# Nanobody variants against the Conexibacter plasmid stabilization system protein

The binder covers a continuous patch of the target where a helix, a strand and the neighbouring loops meet. The patch is mixed in character: exposed arginines lie beside hydrophobic and aromatic side chains. The target is the plasmid stabilization system protein from Conexibacter, possibly one domain of it, and the binder is a nanobody, a single antibody domain that makes contact largely through three loops, CDR1 to CDR3.

Target sequence: MPEIRVAAAAAEDLRELILTHELPPDTPQRVAGRLSPLRRFPKLGPALDGRWAGTRYVLGPWSWLVIVYEYDASADVVTVLTMRDARRVDAPTSS

Starting nanobody: QVQLQESGGGLVQPGGSLTLSCAASGYTGSIDFVGWFRQAPGKENEGVAAIDLPGGSTTYADSVKGRFTISRDNAKDTVYLRMNSLKPEDTAIYYCASWDLTSSSPGGTEYWGQGTQVTVSS

Residues are numbered sequentially along each chain. Structures and outcomes alike were computed, by judging modelled interfaces, and nothing was measured; whether any design really binds is unknown.

In the starting model, the binder's Phe33 (CDR1) lay against the target's Pro37, Phe41 and Leu44. Asp52 (CDR2) formed a salt bridge with the target's Arg34, Ser57 and Thr59 (CDR2) reached the loop around Leu44, and Leu101 (CDR3) rested on Gly33 and Arg34. Each variant below was compared with the template, meaning the best design so far.

## 1. S57V

The mutation S57V, in CDR2, made the modelled interface deteriorate sharply, so the template was kept. Ser57 had hydrogen-bonded to the backbone of the target's Leu44 and touched Pro46. The model gave no reliable placement for Val57. Valine's side chain cannot hydrogen-bond, which may be why the exchange was costly.

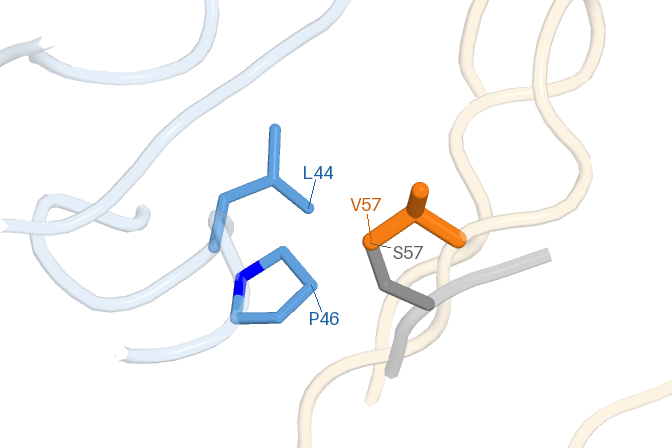
Close-up of S57V with the target's Leu44 and Pro46; the old side chain is gray, the new one orange and the target's residues blue. These views use one predicted model apiece and draw its polar contacts as dashes; the text follows the consensus of the predictions, so the two can differ.

## 2. G35Y

With G35Y, in CDR1, computed binding went down by a large margin, and the template did not change. Gly35 had only grazed the target's Phe41. Tyr35 could not be placed with confidence. A bulky ring where there had been no side chain may have crowded this part of the interface.

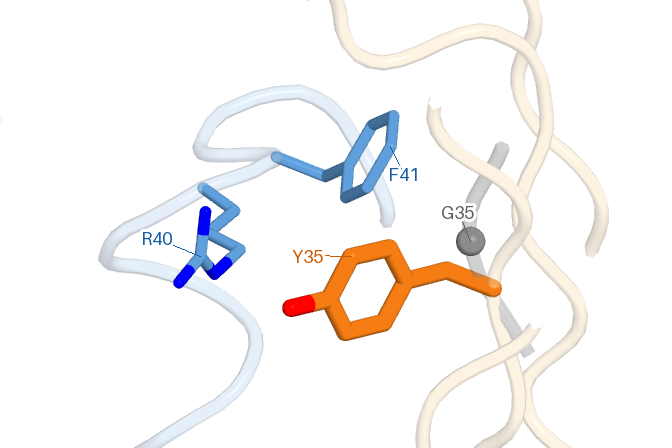
Close-up of G35Y with the target's Arg40 and Phe41.

## 3. F33L

F33L, also in CDR1, came out behind in the prediction, and Phe33 stayed in the template. Phe33 had covered the target's Pro37, Phe41 and Leu44, a largely hydrophobic group. Leu33 had no trustworthy modelled position. Leucine is hydrophobic too, but smaller and not aromatic, so it probably filled this site less well.

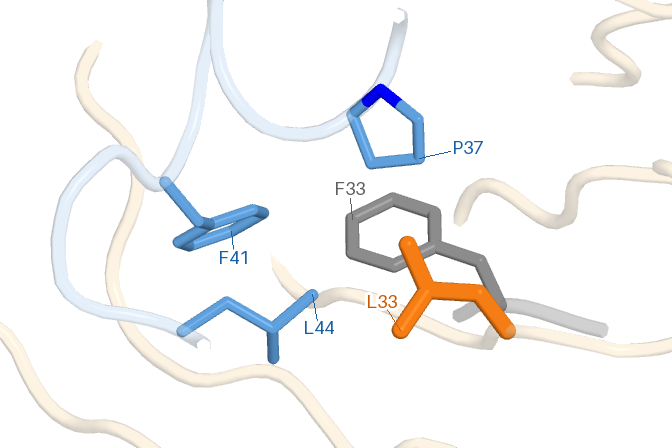
Close-up of F33L with the target's Pro37, Phe41 and Leu44.

## 4. D52E + E110G

This variant paired D52E in CDR2 with E110G in CDR3. The modelled interaction became much weaker, and neither mutation was kept. Asp52 had made a salt bridge with the target's Arg34 and touched Leu44, whereas Glu110 had no lasting contact with the target. Neither new residue was placed reliably. The loss of the Asp52 contacts is the likelier cause, but the pair alone cannot show it.

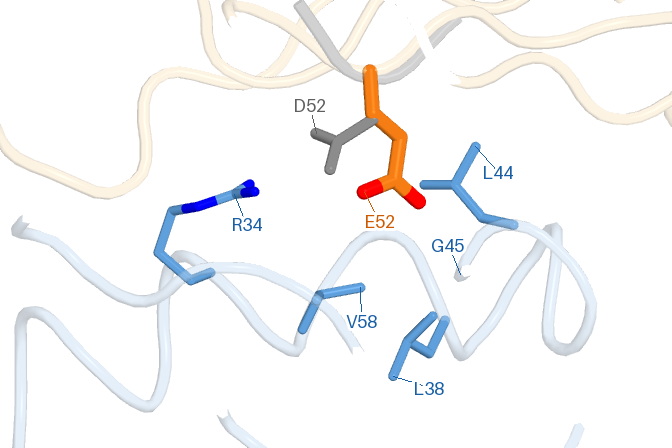
Close-up of D52E, laid onto the earlier design's pose, with the target's Arg34, Leu38, Leu44, Gly45 and Val58.

## 5. P54L

P54L, in CDR2, improved the modelled interface and became part of the template. Pro54 had made only marginal contact with the target's Arg34, while Leu54 lay firmly against it. Elsewhere, the binder's Trp99 gained contacts with the target's Pro37 and Phe41, and Phe33 exchanged Phe41 for Arg34. Leucine's longer, flexible side chain probably covered the arginine better.

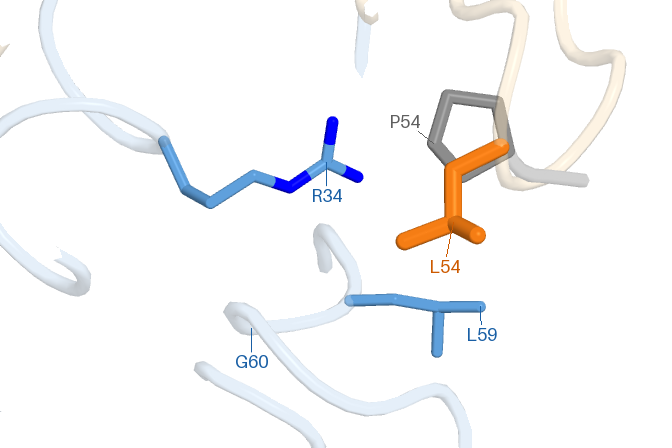
Close-up of P54L with the target's Arg34, Leu59 and Gly60.

## 6. D52E

Tested alone on the new template, D52E again caused a large drop in computed binding and was not kept. Asp52 still had its salt bridge with the target's Arg34 and its contact with Leu44, and Glu52 again lacked a dependable position. Both residues are negatively charged, so charge alone was evidently not enough; the extra length of glutamate may not have suited the space.

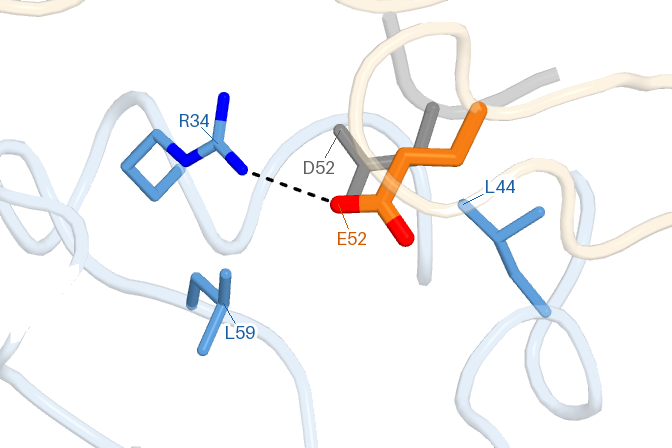
Close-up of D52E with the target's Arg34, Leu44 and Leu59.

## 7. S57Y

S57Y, in CDR2, came out ahead in the prediction, and the template now carried Tyr57. Ser57 had offered one hydrogen bond to the backbone of the target's Leu44 and a contact with Pro46. Tyr57 spread over Leu44, Gly45, Pro46 and Val58 and hydrogen-bonded to the backbone of Leu59. Tyrosine combines a broad ring with a polar hydroxyl, which plausibly suited this surface. The binder's Phe33 also returned to the target's Phe41, though Trp99 left it.

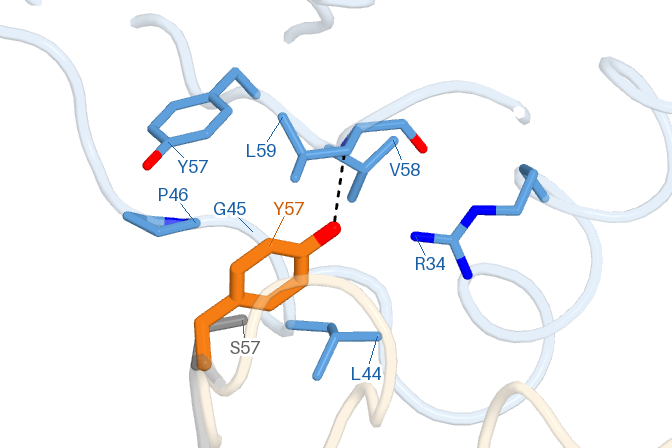
Close-up of S57Y with the target's Arg34, Leu44, Gly45, Pro46, Tyr57, Val58 and Leu59.

## 8. D32S

The CDR1 mutation D32S weakened the modelled interaction, and Asp32 remained in the template. Both Asp32 and Ser32 made only slight contact with the target's Arg34. Further away, the binder's Thr59 lost the target's Lys43, and Leu101 lost Gly33. Removing a negative charge near an arginine may have contributed.

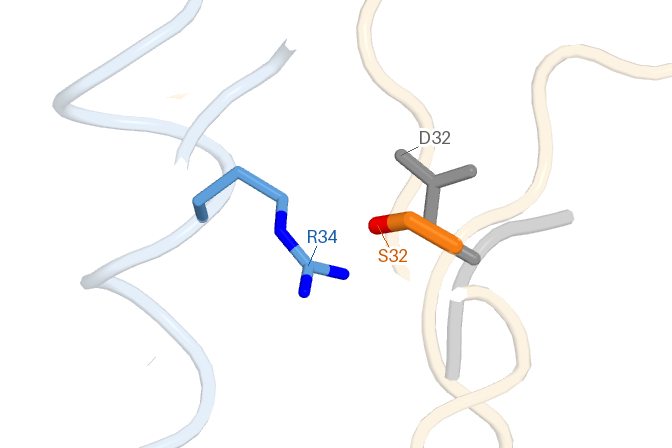
Close-up of D32S with the target's Arg34.

## 9. L54I + G107R

This variant joined L54I in CDR2 to G107R in CDR3. Computed binding was essentially unchanged, and the template stood. Ile54 kept Leu54's contacts with the target's Arg34 and Leu59, as might be expected of two hydrophobic side chains of equal size. Gly107 had only brushed the target's Ser36, while Arg107 came near Arg39, a like charge that brought no visible benefit. The separate effects remain unknown.

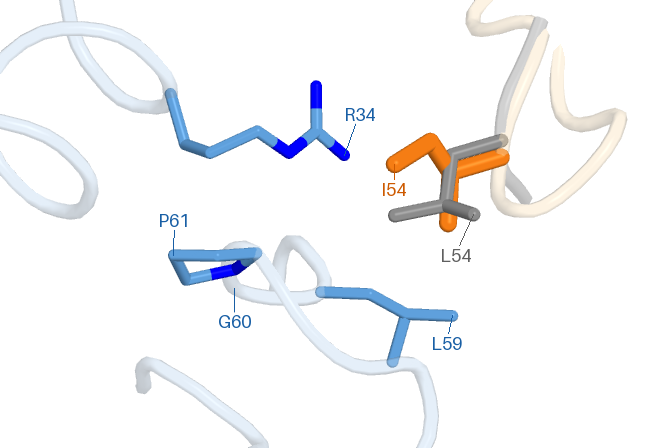
Close-up of L54I with the target's Arg34, Leu59, Gly60 and Pro61.

## 10. D32S + L54I

D32S in CDR1 and L54I in CDR2, tried together, left the variant behind in the prediction, so neither entered the template. Ile54 again matched Leu54 against the target's Arg34 and Leu59, and Ser32 touched Arg34 as lightly as Asp32 had. The binder's Thr59 lost its contact with the target's Lys43. D32S alone had also been unfavourable, so the result gives no clear evidence against isoleucine.

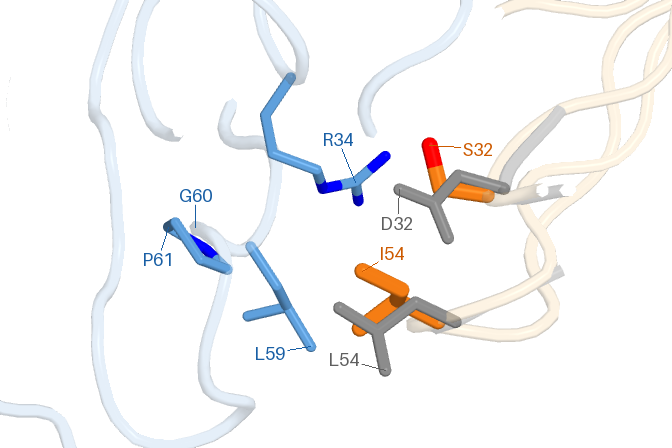
Close-up of L54I and D32S with the target's Arg34, Leu59, Gly60 and Pro61.

## 11. G55D + T59S

G55D and T59S, both in CDR2, caused the modelled interface to deteriorate strongly, and the template was retained. Asp55 gained a contact with the target's Leu59, where Gly55 had made almost none. Ser59 kept Leu44 but lost Thr59's contacts with Phe41 and Lys43. The binder's Phe33 left Phe41, and Tyr57 lost Leu44 and Gly45. Serine lacks threonine's methyl group, which may explain part of the loss, but the two mutations cannot be separated.

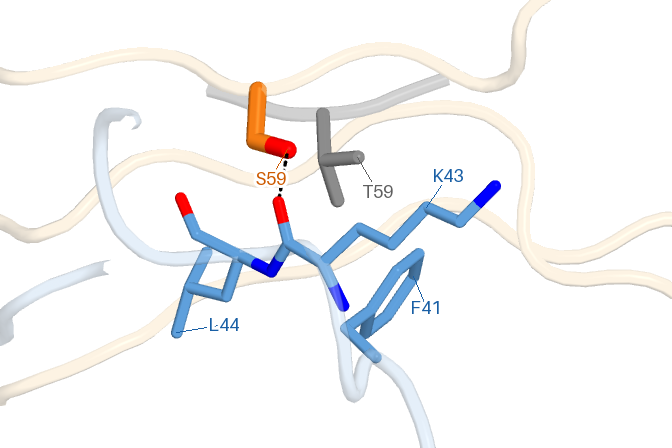
Close-up of T59S with the target's Phe41, Lys43 and Leu44.

## 12. D32Y + Y57M

Combining D32Y in CDR1 with Y57M in CDR2 sent computed binding down heavily, and the template was unaffected. Tyr32 gained contacts with the target's Arg34 and Pro37 and a hydrogen bond to the backbone of Gly33. Met57, however, lost Leu44, Gly45 and the hydrogen bond to the backbone of Leu59. Methionine has neither ring nor hydroxyl, so the losses at 57 may have outweighed the gains at 32.

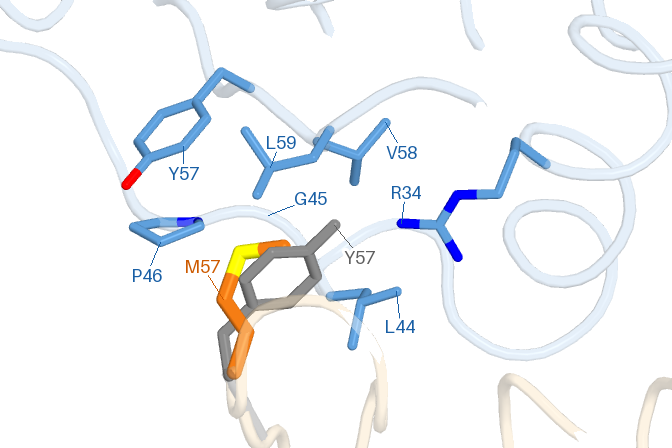
Close-up of Y57M with the target's Arg34, Leu44, Gly45, Pro46, Tyr57, Val58 and Leu59.

## 13. L54Y

L54Y, in CDR2, made the modelled interaction weaker, and Leu54 was kept. Tyr54 retained the contacts with the target's Arg34 and Leu59, and added a contact with Ser63 and a hydrogen bond to its backbone. The listed contacts therefore do not explain the decline.

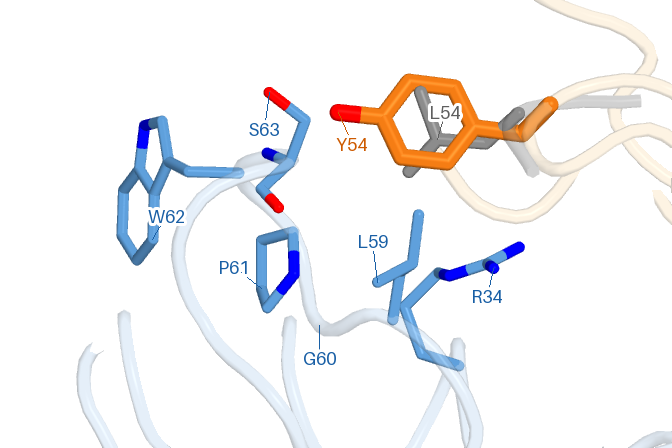
Close-up of L54Y with the target's Arg34, Leu59, Gly60, Pro61, Trp62 and Ser63.

## 14. F33Y

F33Y, in CDR1, came out behind, and the template kept Phe33. Tyr33 hydrogen-bonded to both the side chain and the backbone of the target's Arg34, but lost Phe33's contact with Phe41. The binder's Tyr57 moved from the target's Leu44, Gly45 and Val58 to the target's own Tyr57. The new polar contacts probably did not make up for the hydrophobic ones lost.

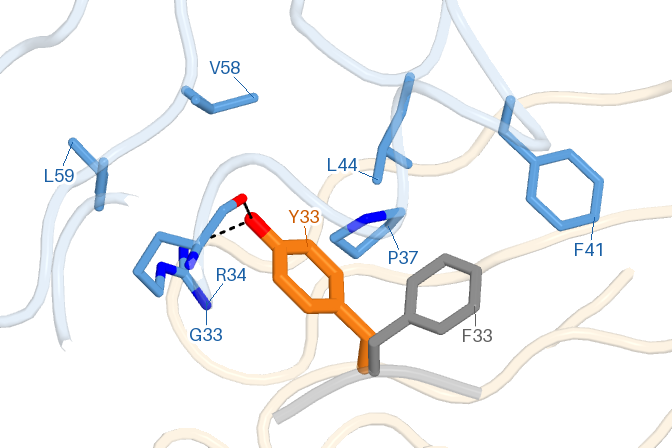
Close-up of F33Y with the target's Gly33, Arg34, Pro37, Phe41, Leu44, Val58 and Leu59.

## 15. W99L

W99L, in CDR3, improved the modelled interface, and Leu99 joined the template. Trp99 had rested on the target's Ser36, whereas Leu99 met Pro37 instead. A smaller hydrophobic side chain facing a proline is a plausible reason for the gain, although one exchanged contact is thin evidence.

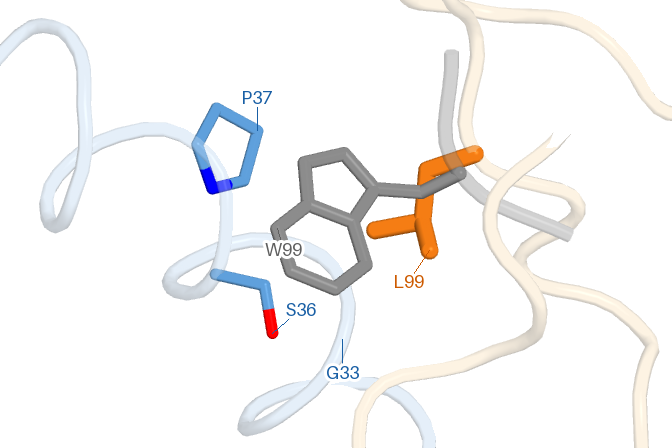
Close-up of W99L with the target's Gly33, Ser36 and Pro37.

## 16. D32S + G107S

With D32S in CDR1 and G107S in CDR3, computed binding went up, and both mutations entered the template. Ser32 still made only slight contact with the target's Arg34. Ser107 lightly touched Gln29, Gly33 and Ser36, but the backbone hydrogen bond from position 107 to Ser36 was gone. The neighbouring Pro106 gained Arg30. The contacts do not settle which mutation helped, or why D32S was tolerated here.

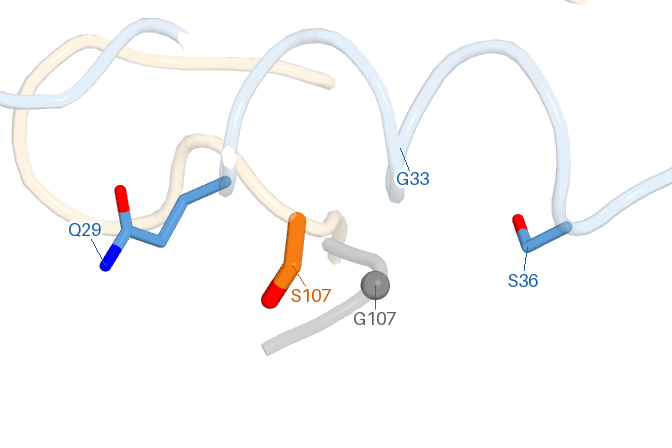
Close-up of G107S with the target's Gln29, Gly33 and Ser36.

## 17. F33Y

On this changed template, F33Y left the prediction about level, and Phe33 was retained. Tyr33 kept the target's Pro37 and Phe41 but lost Leu44. The binder's Ser32 gained a backbone hydrogen bond to Arg34 and Glu110 a salt bridge with Arg40, while Asn45 lost its hydrogen bonding to Arg40. These gains and losses may roughly have cancelled.

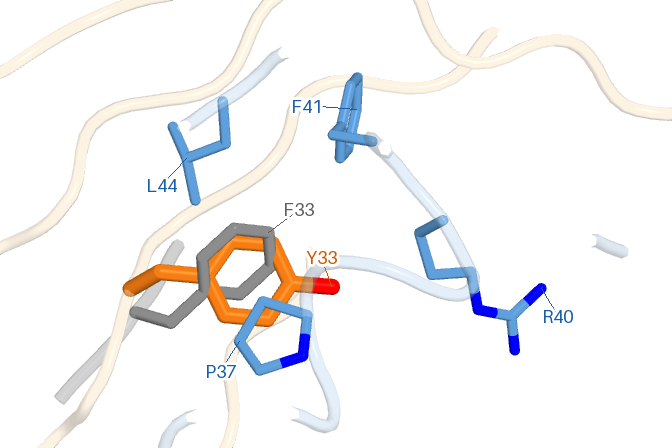
Close-up of F33Y with the target's Pro37, Arg40, Phe41 and Leu44.

## 18. G35F

G35F, in CDR1, made the modelled interface deteriorate, and Gly35 stayed. Phe35 gained the target's Pro37 and Phe41, but the binder's Phe33 lost Phe41, Asn45 lost its hydrogen bonding to Arg40, and Tyr57 lost Leu44. The added ring probably displaced useful neighbours.

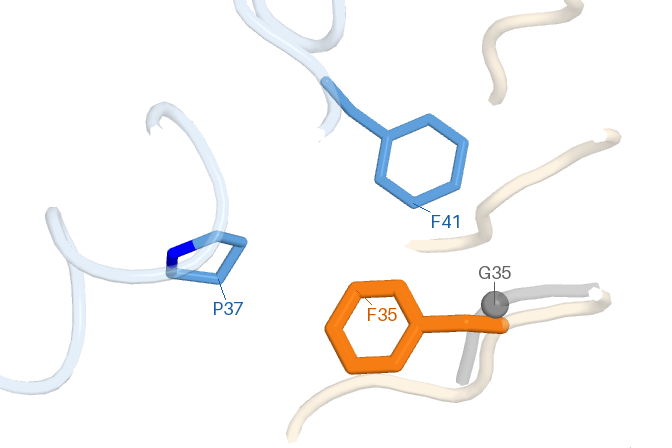
Close-up of G35F with the target's Pro37 and Phe41.

## 19. S32E + Y57H

S32E in CDR1 and Y57H in CDR2 together made the modelled interaction far weaker, and the template was left as it was. Glu32 touched the target's Arg34 no more than slightly. His57 kept Pro46 and hydrogen-bonded to the target's Tyr57, but lost Leu44, Gly45, Val58 and the bond to Leu59's backbone. The smaller histidine ring probably covered less surface, though S32E may also have contributed.

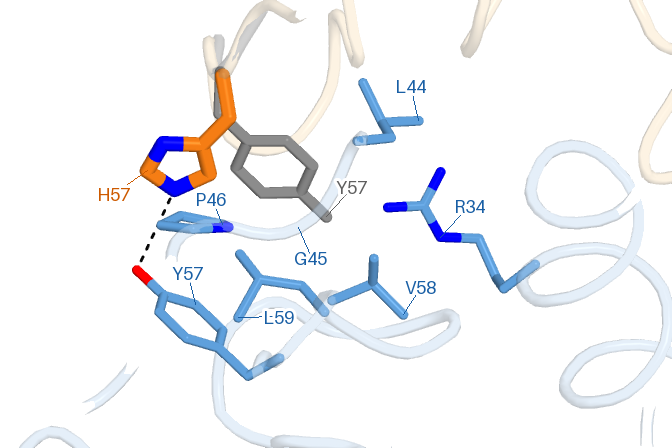
Close-up of Y57H with the target's Arg34, Leu44, Gly45, Pro46, Tyr57, Val58 and Leu59.

## The best design

The best design was the template set by D32S + G107S, which also carried P54L, S57Y and W99L. It came out far ahead of the starting nanobody in the prediction, with a confidently modelled interface.

Best nanobody: QVQLQESGGGLVQPGGSLTLSCAASGYTGSISFVGWFRQAPGKENEGVAAIDLLGGYTTYADSVKGRFTISRDNAKDTVYLRMNSLKPEDTAIYYCASLDLTSSSPSGTEYWGQGTQVTVSS

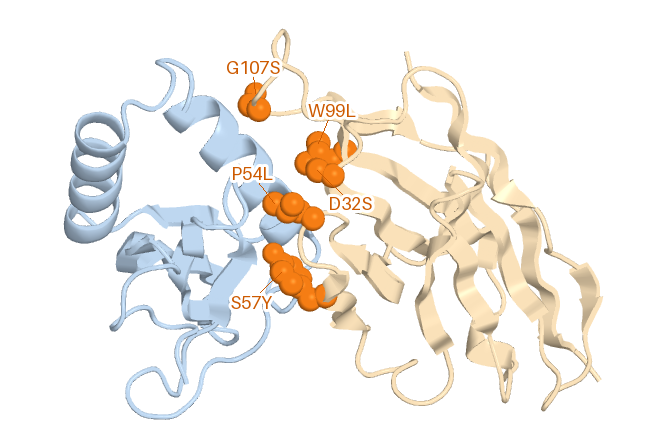
The whole complex, with the target pale blue, the binder pale orange and the side chains that differ from the start shown as orange spheres.

## What this target wants from a binder

The predictions favor an aromatic side chain at binder position 33, against the target's Pro37, Phe41 and Leu44. Phenylalanine was never surpassed there: leucine fell behind, and tyrosine was worse on one template and level on another. Position 35 is best left as glycine, since both large aromatics tested there were unfavourable.

At position 52, they favor aspartate, paired with the target's Arg34. Glutamate was much worse even alone, so matching the charge without the length is a poor bet.

Position 54 favors leucine over proline, against Arg34 and Leu59. Tyrosine did worse despite extra contacts, and isoleucine was never tested alone. At position 57, tyrosine is favored for its broad contact with Leu44 to Pro46 and Val58, plus a hydrogen bond to Leu59's backbone. Valine was much worse than the original serine; methionine and histidine also accompanied large losses, but only in pairs.

Threonine at 59 looks worth keeping, though serine was tested only alongside G55D. At 99, leucine was favored over tryptophan. Serines at 32 and 107 helped as a pair on the later template, yet D32S alone had been unfavourable earlier, so neither deserves separate credit.

Overall, the predictions favor well-fitted hydrophobic and aromatic contacts around Phe41 and Leu44, with a short acid for Arg34. They advise against adding bulk or new contacts at the expense of those already in place.